# Greasy Surface, Polar Edges: Designing a Minibinder for CheW

The target is the chemotaxis protein CheW from a Gemmatimonadaceae bacterium, possibly a single domain of it. CheW is an adaptor that helps link bacterial chemoreceptors to their signalling kinase.

The site poses a mixed chemical problem. Much of it is greasy: Leu35, Pro36 and Pro39 in loops, Leu45, Ile51 and Leu52 on strands, and Leu137 near the end of the chain. Running through it are backbone groups that can hydrogen-bond, and Arg82 adds a positive charge. A binder has to cover the grease without leaving the polar groups unsatisfied.

No laboratory measurement supports what follows: structures and binding effects alike are computed.

Target: MGSTRTLLFRVGERVYGCDIAAVREIVPFRPATRLPGAPPYVLGLINLRGILTTVLDLGGWLEPERSPAEGGSIVLVDHGARHVGLAVDEMLDVQGIVPEPLGDVASGRGGVLKGVGRMDETVVILLDVSTLVEQVLA

Starting binder: SKKERRRRILRIINEYYSKYKDKGVDSQSIAEAMLFALKHNGFKDVKFPENYEGVDPEDLLKRMKKLAEQQ

In silico complex, binder last:
């Protein structure tokens, strides 16, 4: 049973994590240029050193009734040639997390919710950010 | 109407070109932004089949206009 180096962050009242190997960079939240016609969880575009990056509101995607993200951090991930950022409410830590499966049908959101783990007494919901980006950008 | 469709596609292309042409943004990024904008404005069937890495912005615009006119 092995642990995975996991980037931990908070969205709403829950703690989430993703494999640190999927993360290119973490930057402070900044306003995005809106994309008319895009779903509410697409905040828009930011220009990071000449690369346009699509910013997704992870909280809005996970819980559609939530208010749009207005602060926190952006976790930058790459997916092929696509540059995507995930807005999260608070960066927490990087820790080794031992994943436990969610069970059968409860994988959730087409495989984006891949398992759970623990940070001390706190349950961590583990995300496959590559799968998330594929679903949002498809 | 094919003409109205092309006009709307061209409007989006020109909007994103104008917004980013002088901002130090590479042409592949501008093209991806155009495609993403087209997808979310009802034109998800539009494809830009080339790689635009290293293409200068004015040449990018010419290529995008040509492809849009074929829609």
């Amino acid at each position: 049973m092995g642990s995975t180096r996991t980037l931990l962050f908070r969205v709403g009242e829950r703690v989430y994590g993703c494999d640190i190997a999927a993360v290119r960079e973490i930057v402070p939240f900044r306003p995005a240029t809106r994309l008319p016609g895009a779903p509410p969880y697409v905040l828009g575009l930011i220009n990071l050193r000449g690369i346009l990056t699509t910013v997704l509101d992870l909280g809005g995607w996970l819980e559609p009734e939530r208010s749009p993200a207005e602060g926190g951090s952006i976790v930058l991930v790459d997916h092929g040639a696509r540059h995507v950022g995930l807005a999260v409410d608070e960066m927490l830590d990087v820790q080794g997390i031992v994943p436990e499966p969610l069970g059968d049908v409860a994988s959730g959101r087409g495989g984006v919710l891949k398992g759970v783990g623990r940070m001390d007494e706190t349950v961590v919901i583990l995300l496959d950010v590559s799968t998330l980006v594929e679903q949002v950008l498809a | 109407s094919k003409k109205e469709r092309r006009r709307r596609i061209l409007r989006i292309i020109n909007e994103y070109y104008s917004k980013y042409k002088d901002k130090g943004v590479d042409s592949q990024s501008i093209a991806e932004a155009m495609l993403f904008a087209l997808k979310h404005n009802g034109f998800k069937d539009v494809k830009f089949p080339e790689n635009y890495e290293g293409v200068d912005p004015e040449d990018l615009l010419k290529r995008m206009k040509k492809l849009a006119e074929q829609q």

The binder is a 71-residue minibinder. It meets CheW through helix 1, helix 2 and the loop between them. Each variant is compared with the baseline, the best design so far.

## 1. Ile30Leu

According to the prediction, the Ile30Leu variant binds the target far better than the baseline, so it becomes the new baseline. Residue 30 is on helix 2, where the original isoleucine only grazes the target's Leu52. Leucine makes a firm contact with it. Nearby, the binder's Tyr16 gains contact with target Leu45, while Asp26 and Ser29 both reach Ile51. The two side chains are equally greasy and similar in size, so the likely difference is shape, with leucine's branching better suited to this spot.

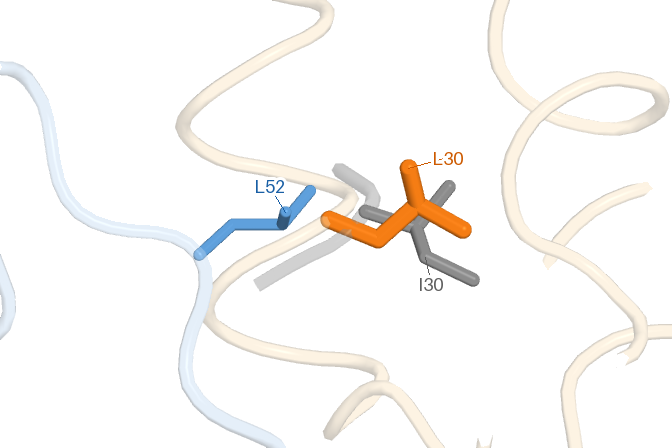
Close-up of Ile30Leu, with the old side chain in gray, the new one in orange and the target's Leu52 in blue. In every panel, a dashed line is a polar contact in that particular model; the discussion ignores those that don't recur across predictions.

## 2. Tyr16Trp

What Tyr16Trp does, basically, is reduce predicted binding, and the baseline stays. Residue 16 is on helix 1, where tyrosine rests against the target's Leu45. Tryptophan keeps that contact and adds Leu35, but its neighbours pay: binder residues Tyr20 and Ala33 lose contact with Leu45, and Glu32 loses Arg82. A plausible reading is that the larger ring system pushes the surrounding side chains out of place.

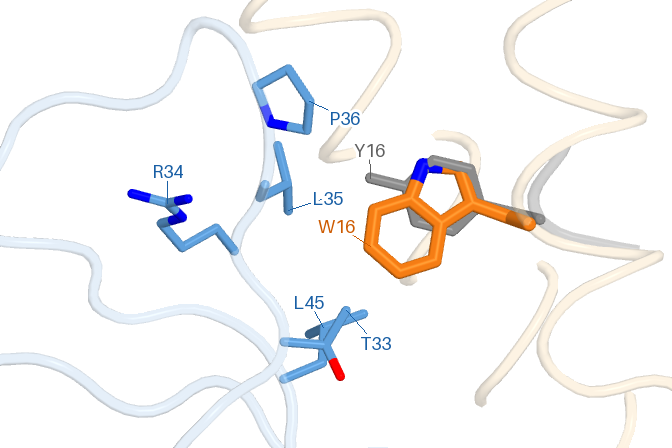
Close-up of Tyr16Trp beside target residues Leu35, Pro36 and Leu45.

## 3. Asp26Thr + Phe36Leu

The Asp26Thr + Phe36Leu variant of this binder is predicted to be a stronger binder than the baseline, and both replacements are carried forward. Residue 26 is in the loop, and its backbone keeps its hydrogen bond with the backbone of target Gly50, although the side chain's contact with Ile51 goes. On helix 2, Phe36 touches Leu35, Val42, Thr54 and Leu137; the smaller leucine keeps all but Val42. Binder Val25 gains Gly50, while Lys19 and Glu32 lose Thr33 and Arg82. On balance the contacts don't explain the gain, and the pair cannot be separated.

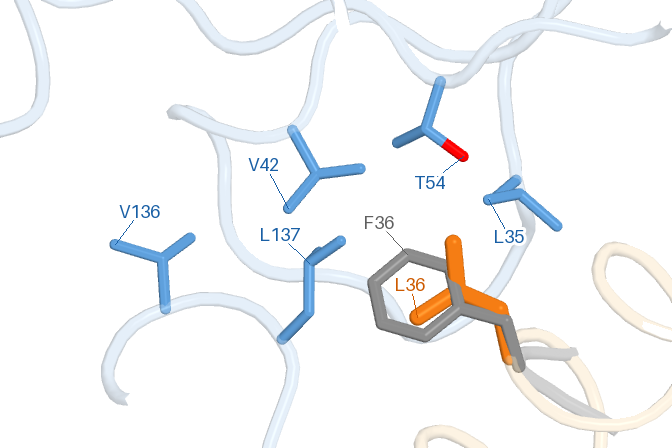
Close-up of Phe36Leu among target residues Leu35, Val42, Thr54 and Leu137.

## 4. Ala37Gly

If we introduce Ala37Gly, what we will see, by the prediction, is much looser binding, so the baseline stays. Ala37 is on helix 2 and has only a slight contact with the target's Leu35. Glycine loses even that, while binder Lys19 picks up Thr33. So small a contact can hardly account for so large a drop. The likelier cause lies within the binder: glycine is more flexible than alanine and tends to weaken a helix, here the one carrying much of the interface.

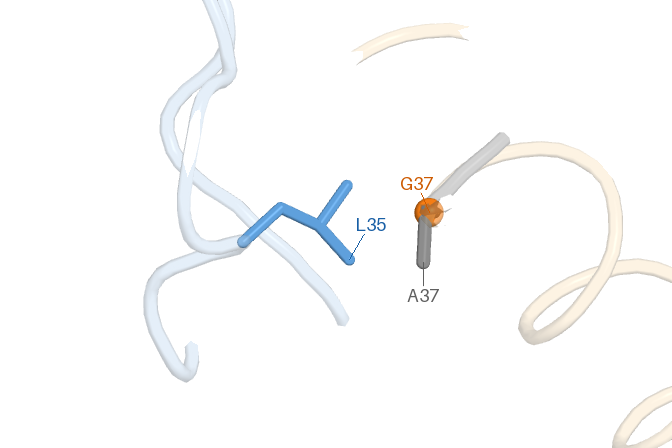
Close-up of Ala37Gly near the target's Leu35.

## 5. Tyr16Val + Lys39His

According to the prediction, the Tyr16Val + Lys39His variant binds the target far worse than the baseline, which is kept. On helix 1, Val16 trades the target's Leu45 for Pro36. On helix 2, Lys39 uses its side chain to hydrogen-bond to the backbone of Val136, Leu137 and Ala138; His39 has no lasting contact. Binder Leu30 also loses Leu52, Ala33 loses Leu45 and His40 loses Gly37, outweighing new contacts from Glu15 and Lys19. Histidine is shorter than lysine and may not reach the chain end, but the two replacements share the blame.

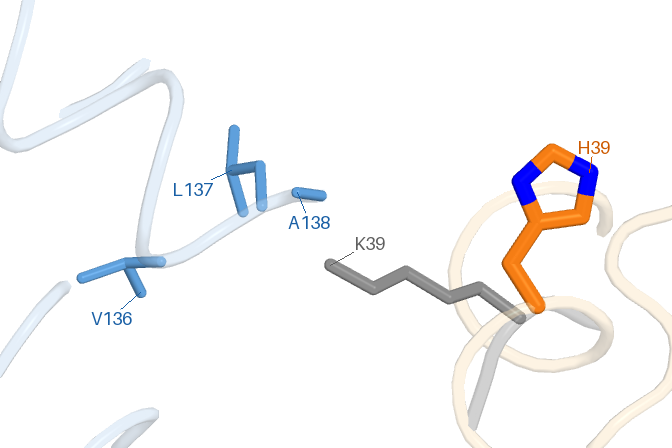
Close-up of Lys39His beside target residues Val136, Leu137 and Ala138.

## 6. Ser29Ile + His40Leu

What Ser29Ile + His40Leu does, basically, is reduce predicted binding by a wide margin; the baseline stands. Both residues are on helix 2. In the baseline, Ser29 touches the target's Ile51 and Leu52 and its side chain hydrogen-bonds to the backbone of Leu52, while His40 covers Gly37, Ala38 and Pro39. The variant's placement is too uncertain for its new contacts to be read. Isoleucine cannot make serine's hydrogen bond, which may contribute, though His40Leu could matter too.

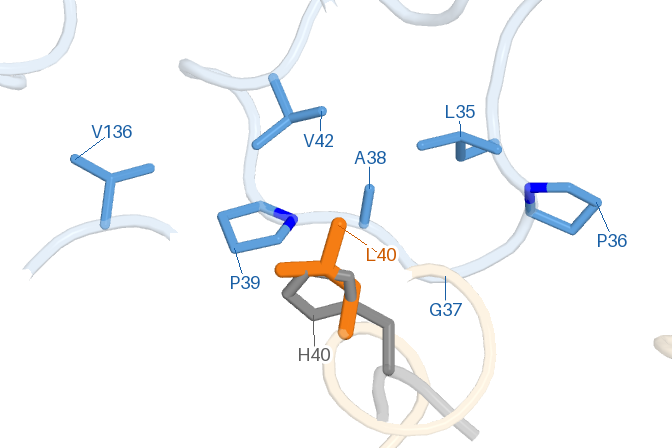
Close-up of His40Leu among target residues Leu35, Gly37, Ala38, Pro39 and Val42.

## 7. Lys19Glu + Gly24Asn + Lys39Gln

The Lys19Glu + Gly24Asn + Lys39Gln variant of this binder is predicted to be a weaker binder than the baseline, which carries on unchanged. On helix 1, Glu19 loses a faint contact with the target's Thr33. In the loop, Asn24 grazes Gly50 just as glycine did. The clearest change is on helix 2, where Gln39 gives up lysine's hydrogen bonds to the chain end and only brushes Arg82 and Leu137. Glutamine's shorter, uncharged side chain may be a poorer match, but three changes came together.

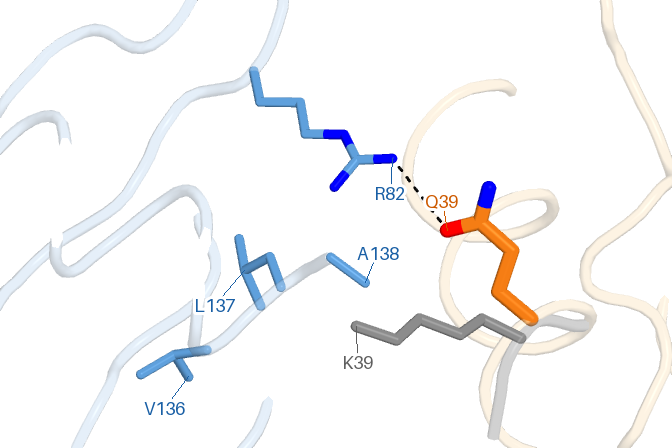
Close-up of Lys39Gln beside target residues Arg82, Val136, Leu137 and Ala138.

## 8. Lys23Glu

If we introduce Lys23Glu, what we will see, according to the model, is steady binding, and the baseline is kept. Residue 23 is in the loop, and its backbone hydrogen-bonds to the target's Asn47. Glutamate preserves that bond, and neighbouring Val25 gains a contact with Asn47. Reversing the side chain's charge changes little, presumably because the backbone does the work here.

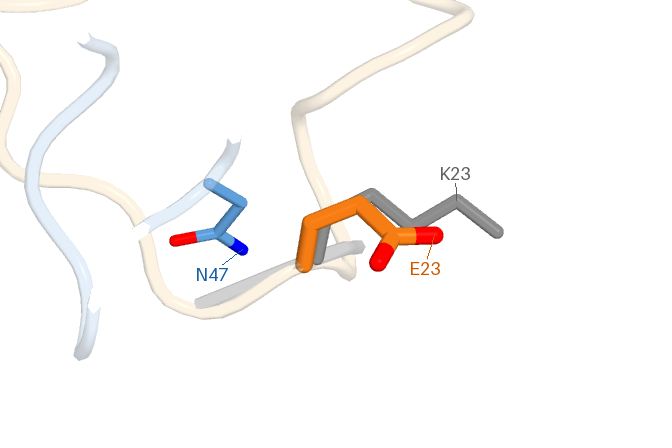
Close-up of Lys23Glu beside the target's Asn47.

## 9. Tyr20Met + Glu32Ile + Ala33Ser

According to the prediction, the Tyr20Met + Glu32Ile + Ala33Ser variant binds the target far worse than the baseline, which remains in place. In the baseline, Tyr20 on helix 1 spans the target's Leu45 and Leu52. On helix 2, Glu32 lies against Ala81 and Ala33 against Leu45. The model finds no reliable placement for the variant, so its contacts can't be compared. Losing tyrosine's aromatic ring from a greasy patch may hurt, but the effect cannot be assigned to one replacement.

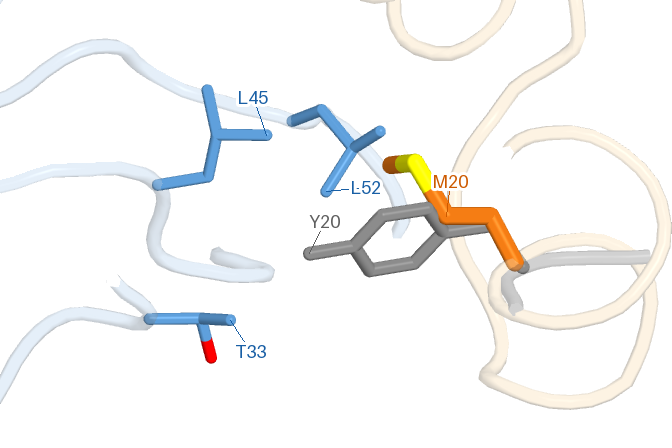
Close-up of Tyr20Met, with the variant laid onto the earlier design's pose, near target residues Thr33, Leu45 and Leu52.

## 10. Tyr16Phe

What Tyr16Phe does, basically, is leave predicted binding as it was, so the baseline doesn't change. Phenylalanine on helix 1 still meets the target's Leu45 and adds Leu35. The two side chains differ only by tyrosine's hydroxyl, which seems dispensable here. The aromatic ring remains, at nearly the same size.

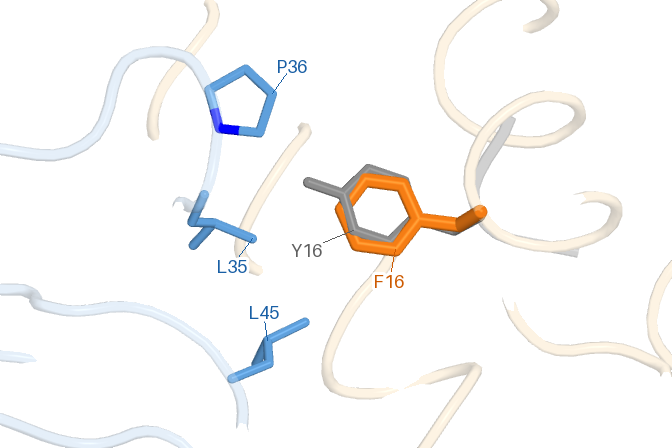
Close-up of Tyr16Phe beside target residues Leu35, Pro36 and Leu45.

## 11. Ser29Trp + His40Ile

The Ser29Trp + His40Ile variant of this binder is predicted to be a far weaker binder than the baseline, which stays. Both positions on helix 2 have a job to lose: Ser29 holds the backbone of target Leu52, and His40 covers Gly37, Ala38 and Pro39. Again the variant has no dependable placement. Tryptophan is far larger than serine and may not fit where serine sits close to the target, though His40Ile may also contribute.

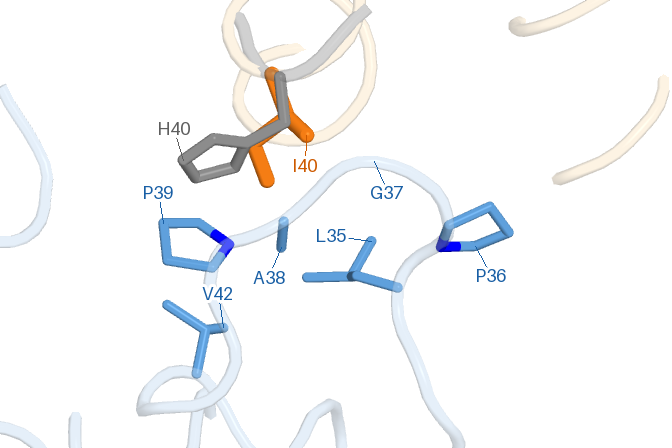
Close-up of His40Ile, with the variant laid onto the earlier design's pose, near target residues Leu35, Gly37, Ala38 and Pro39.

## 12. Tyr20Ala + Leu36Asp + Asn41Tyr

If we introduce Tyr20Ala + Leu36Asp + Asn41Tyr, what we will see, the model says, is much looser binding; the baseline holds. Tyr20 serves the target's Leu45 and Leu52, Leu36 serves Leu35, Thr54 and Leu137, and Asn41's side chain hydrogen-bonds to the backbone of Pro36. None of the replacements can be placed with confidence. Putting aspartate's charge where leucine meets grease is a likely problem, but not an isolated one.

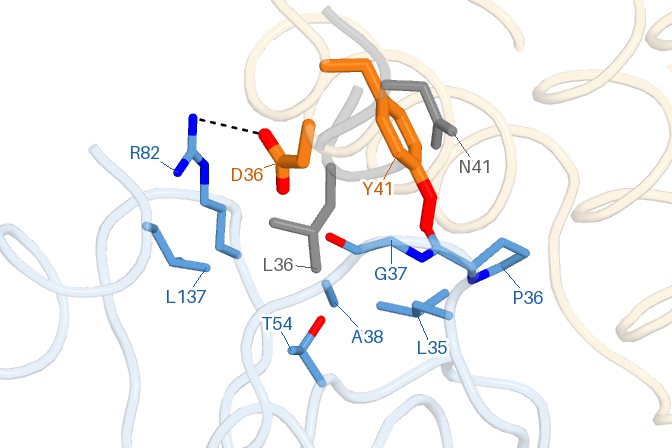
Close-up of Leu36Asp and Asn41Tyr near target residues Leu35, Pro36, Thr54 and Leu137.

## 13. Val25Ala + Glu32Arg + Asn41Thr

According to the prediction, the Val25Ala + Glu32Arg + Asn41Thr variant binds the target worse than the baseline, which is retained. In the loop, Ala25 keeps the target's Leu52 but loses Gly50. On helix 2, Arg32 stays against Ala81 and adds a hydrogen bond to its backbone, while Thr41 swaps asparagine's hydrogen bond for simple contact with Pro36. Ser29 gains a bond to Gly50's backbone, but Ala33 and His40 lose Leu45 and Pro39. Arg32 also brings positive charge near Arg82, a possible cost among several.

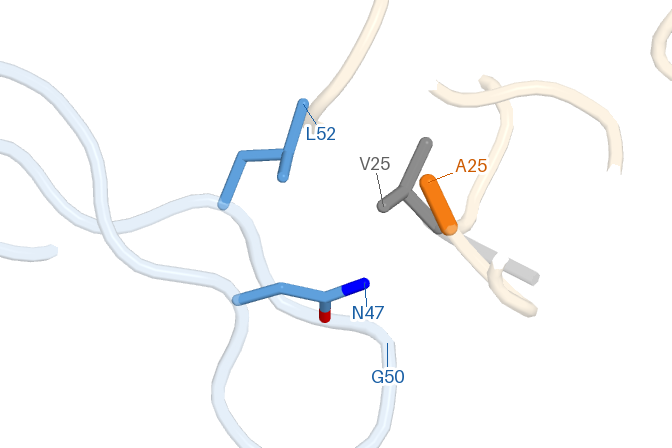
Close-up of Val25Ala beside target residues Asn47, Gly50 and Leu52.

## 14. Gly24Ala + Glu32Asp

What Gly24Ala + Glu32Asp does, basically, is reduce predicted binding sharply, leaving the baseline as it was. Gly24, in the loop, only skims the target's Gly50, and Glu32 on helix 2 rests against Ala81. Both replacements are small, yet the variant's position on the target becomes unreliable. Glycine allows backbone shapes that alanine does not, so the loop may suffer, but the old contacts don't settle which change matters.

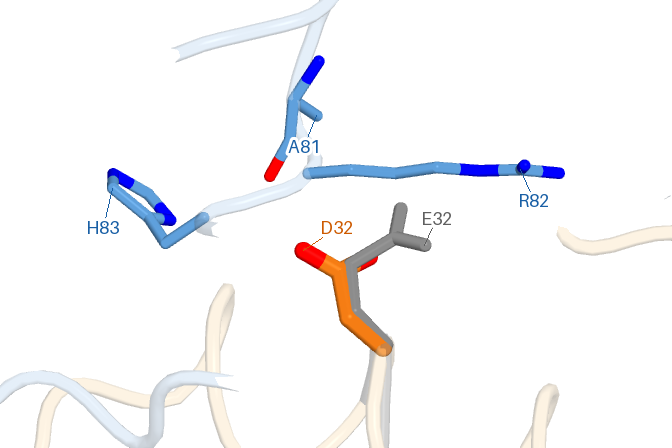
Close-up of Glu32Asp, with the variant laid onto the earlier design's pose, near target residues Ala81, Arg82 and His83.

## 15. Thr26Asn + His40Ala

The Thr26Asn + His40Ala variant of this binder is predicted to be no different from the baseline in binding, so neither replacement is adopted. Asn26 keeps the backbone hydrogen bond with the target's Gly50 and adds Ile51. Ala40 holds on to Gly37 and Ala38 but loses Pro39. Elsewhere, Val25 loses Gly50, and Lys39 loses its bonds to the backbone of Leu137 and Ala138 and sits near the like-charged Arg82. The contacts don't show why binding holds up; gains and losses may cancel.

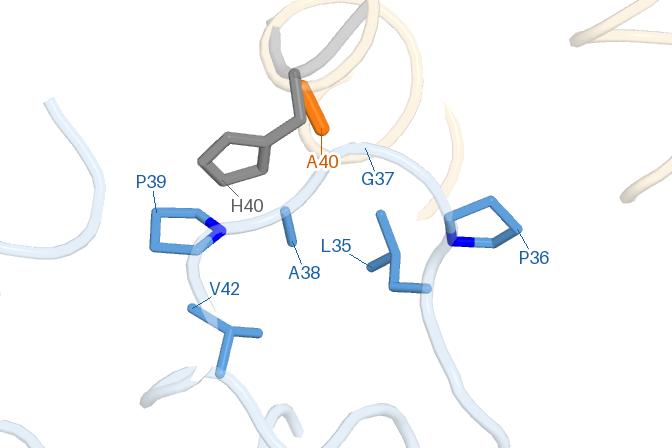
Close-up of His40Ala among target residues Leu35, Gly37, Ala38 and Pro39.

## 16. Tyr20Lys + Ala37Phe

If we introduce Tyr20Lys + Ala37Phe, what we will see is much looser predicted binding, and the baseline stays. Tyr20 lies on the target's Leu45 and Leu52, while Ala37 comes only lightly near Leu35. The variant cannot be placed reliably. Lysine puts a charge against two leucines, and that mismatch may be part of the problem, alongside the much bulkier residue at 37.

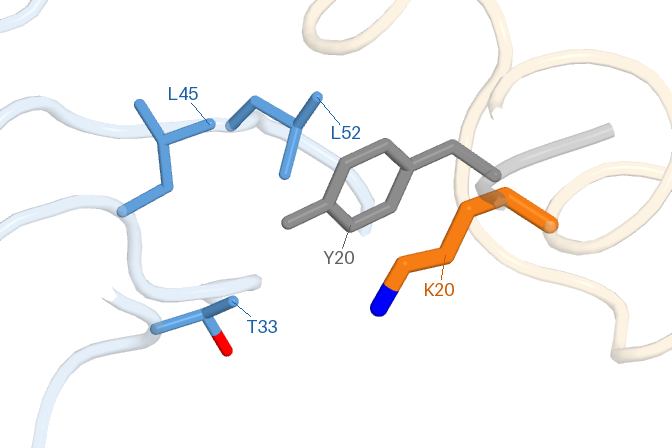
Close-up of Tyr20Lys, with the variant laid onto the earlier design's pose, near target residues Thr33, Leu45 and Leu52.

## 17. Tyr16Gln + His40Phe + Asn41Gln

According to the prediction, the Tyr16Gln + His40Phe + Asn41Gln variant binds the target better than the baseline, and all three replacements are kept. Phe40, on helix 2, reaches the target's Leu35, Gly37, Ala38, Pro39 and Val42, two more residues than histidine did. Gln41 rests on Pro36 without asparagine's hydrogen bond, and Gln16 only skims Leu35 and Leu45. Ala33 loses Leu45, and Lys39 loses its bond to Leu137's backbone. Phenylalanine's greasy ring suits its surroundings and may drive the gain, but no variant tests it alone.

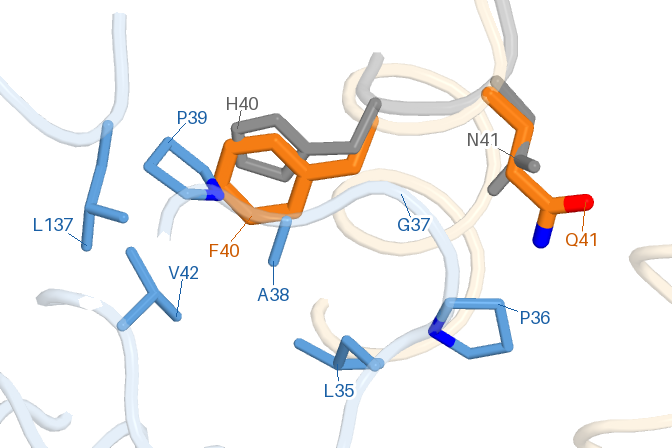
Close-up of His40Phe and Asn41Gln among target residues Leu35, Pro36, Ala38, Pro39 and Val42.

## The best design

This last variant is the overall best, predicted to bind far better than the start. It carries Tyr16Gln, Asp26Thr, Ile30Leu, Phe36Leu, His40Phe and Asn41Gln.

Final binder: SKKERRRRILRIINEQYSKYKDKGVTSQSLAEAMLLALKFQGFKDVKFPENYEGVDPEDLLKRMKKLAEQQ

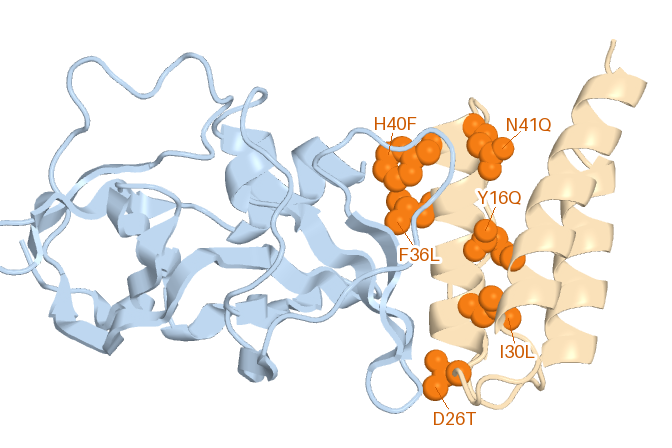
The whole final complex, with the target in pale blue, the binder in pale orange and the side chains that differ from the start shown as orange spheres.

## What this target wants from a binder

The predictions favor greasy side chains on helix 2 facing the target's greasy patches. Leucine at 30, against Leu52, has the clearest support because it was tested alone. Leucine at 36 and phenylalanine at 40 also appear in the best design, though each arrived with other changes. Being greasy is not enough at 40: leucine and isoleucine both appear in much weaker variants, each alongside a change at Ser29.

On helix 1, Tyr20 is worth keeping over Leu45 and Leu52; methionine, alanine and lysine all appear in far weaker combinations. Position 16 is more tolerant. Phenylalanine matches tyrosine, glutamine is accepted in the best design, and tryptophan alone is worse.

For the polar groups, the predictions favor a small serine at 29, bonded to Leu52's backbone, and lysine at 39, reaching the chain end. The case for lysine is softer, since binding once holds steady with some of its bonds lost. In the loop, backbone bonds from 23 and 26 to Asn47 and Gly50 persist through side-chain changes.

What to avoid is glycine at 37 and, more tentatively, bulk at 29 or 37, charge at 20 or 36, and changes to Gly24 or Glu32, which were only tested in combinations.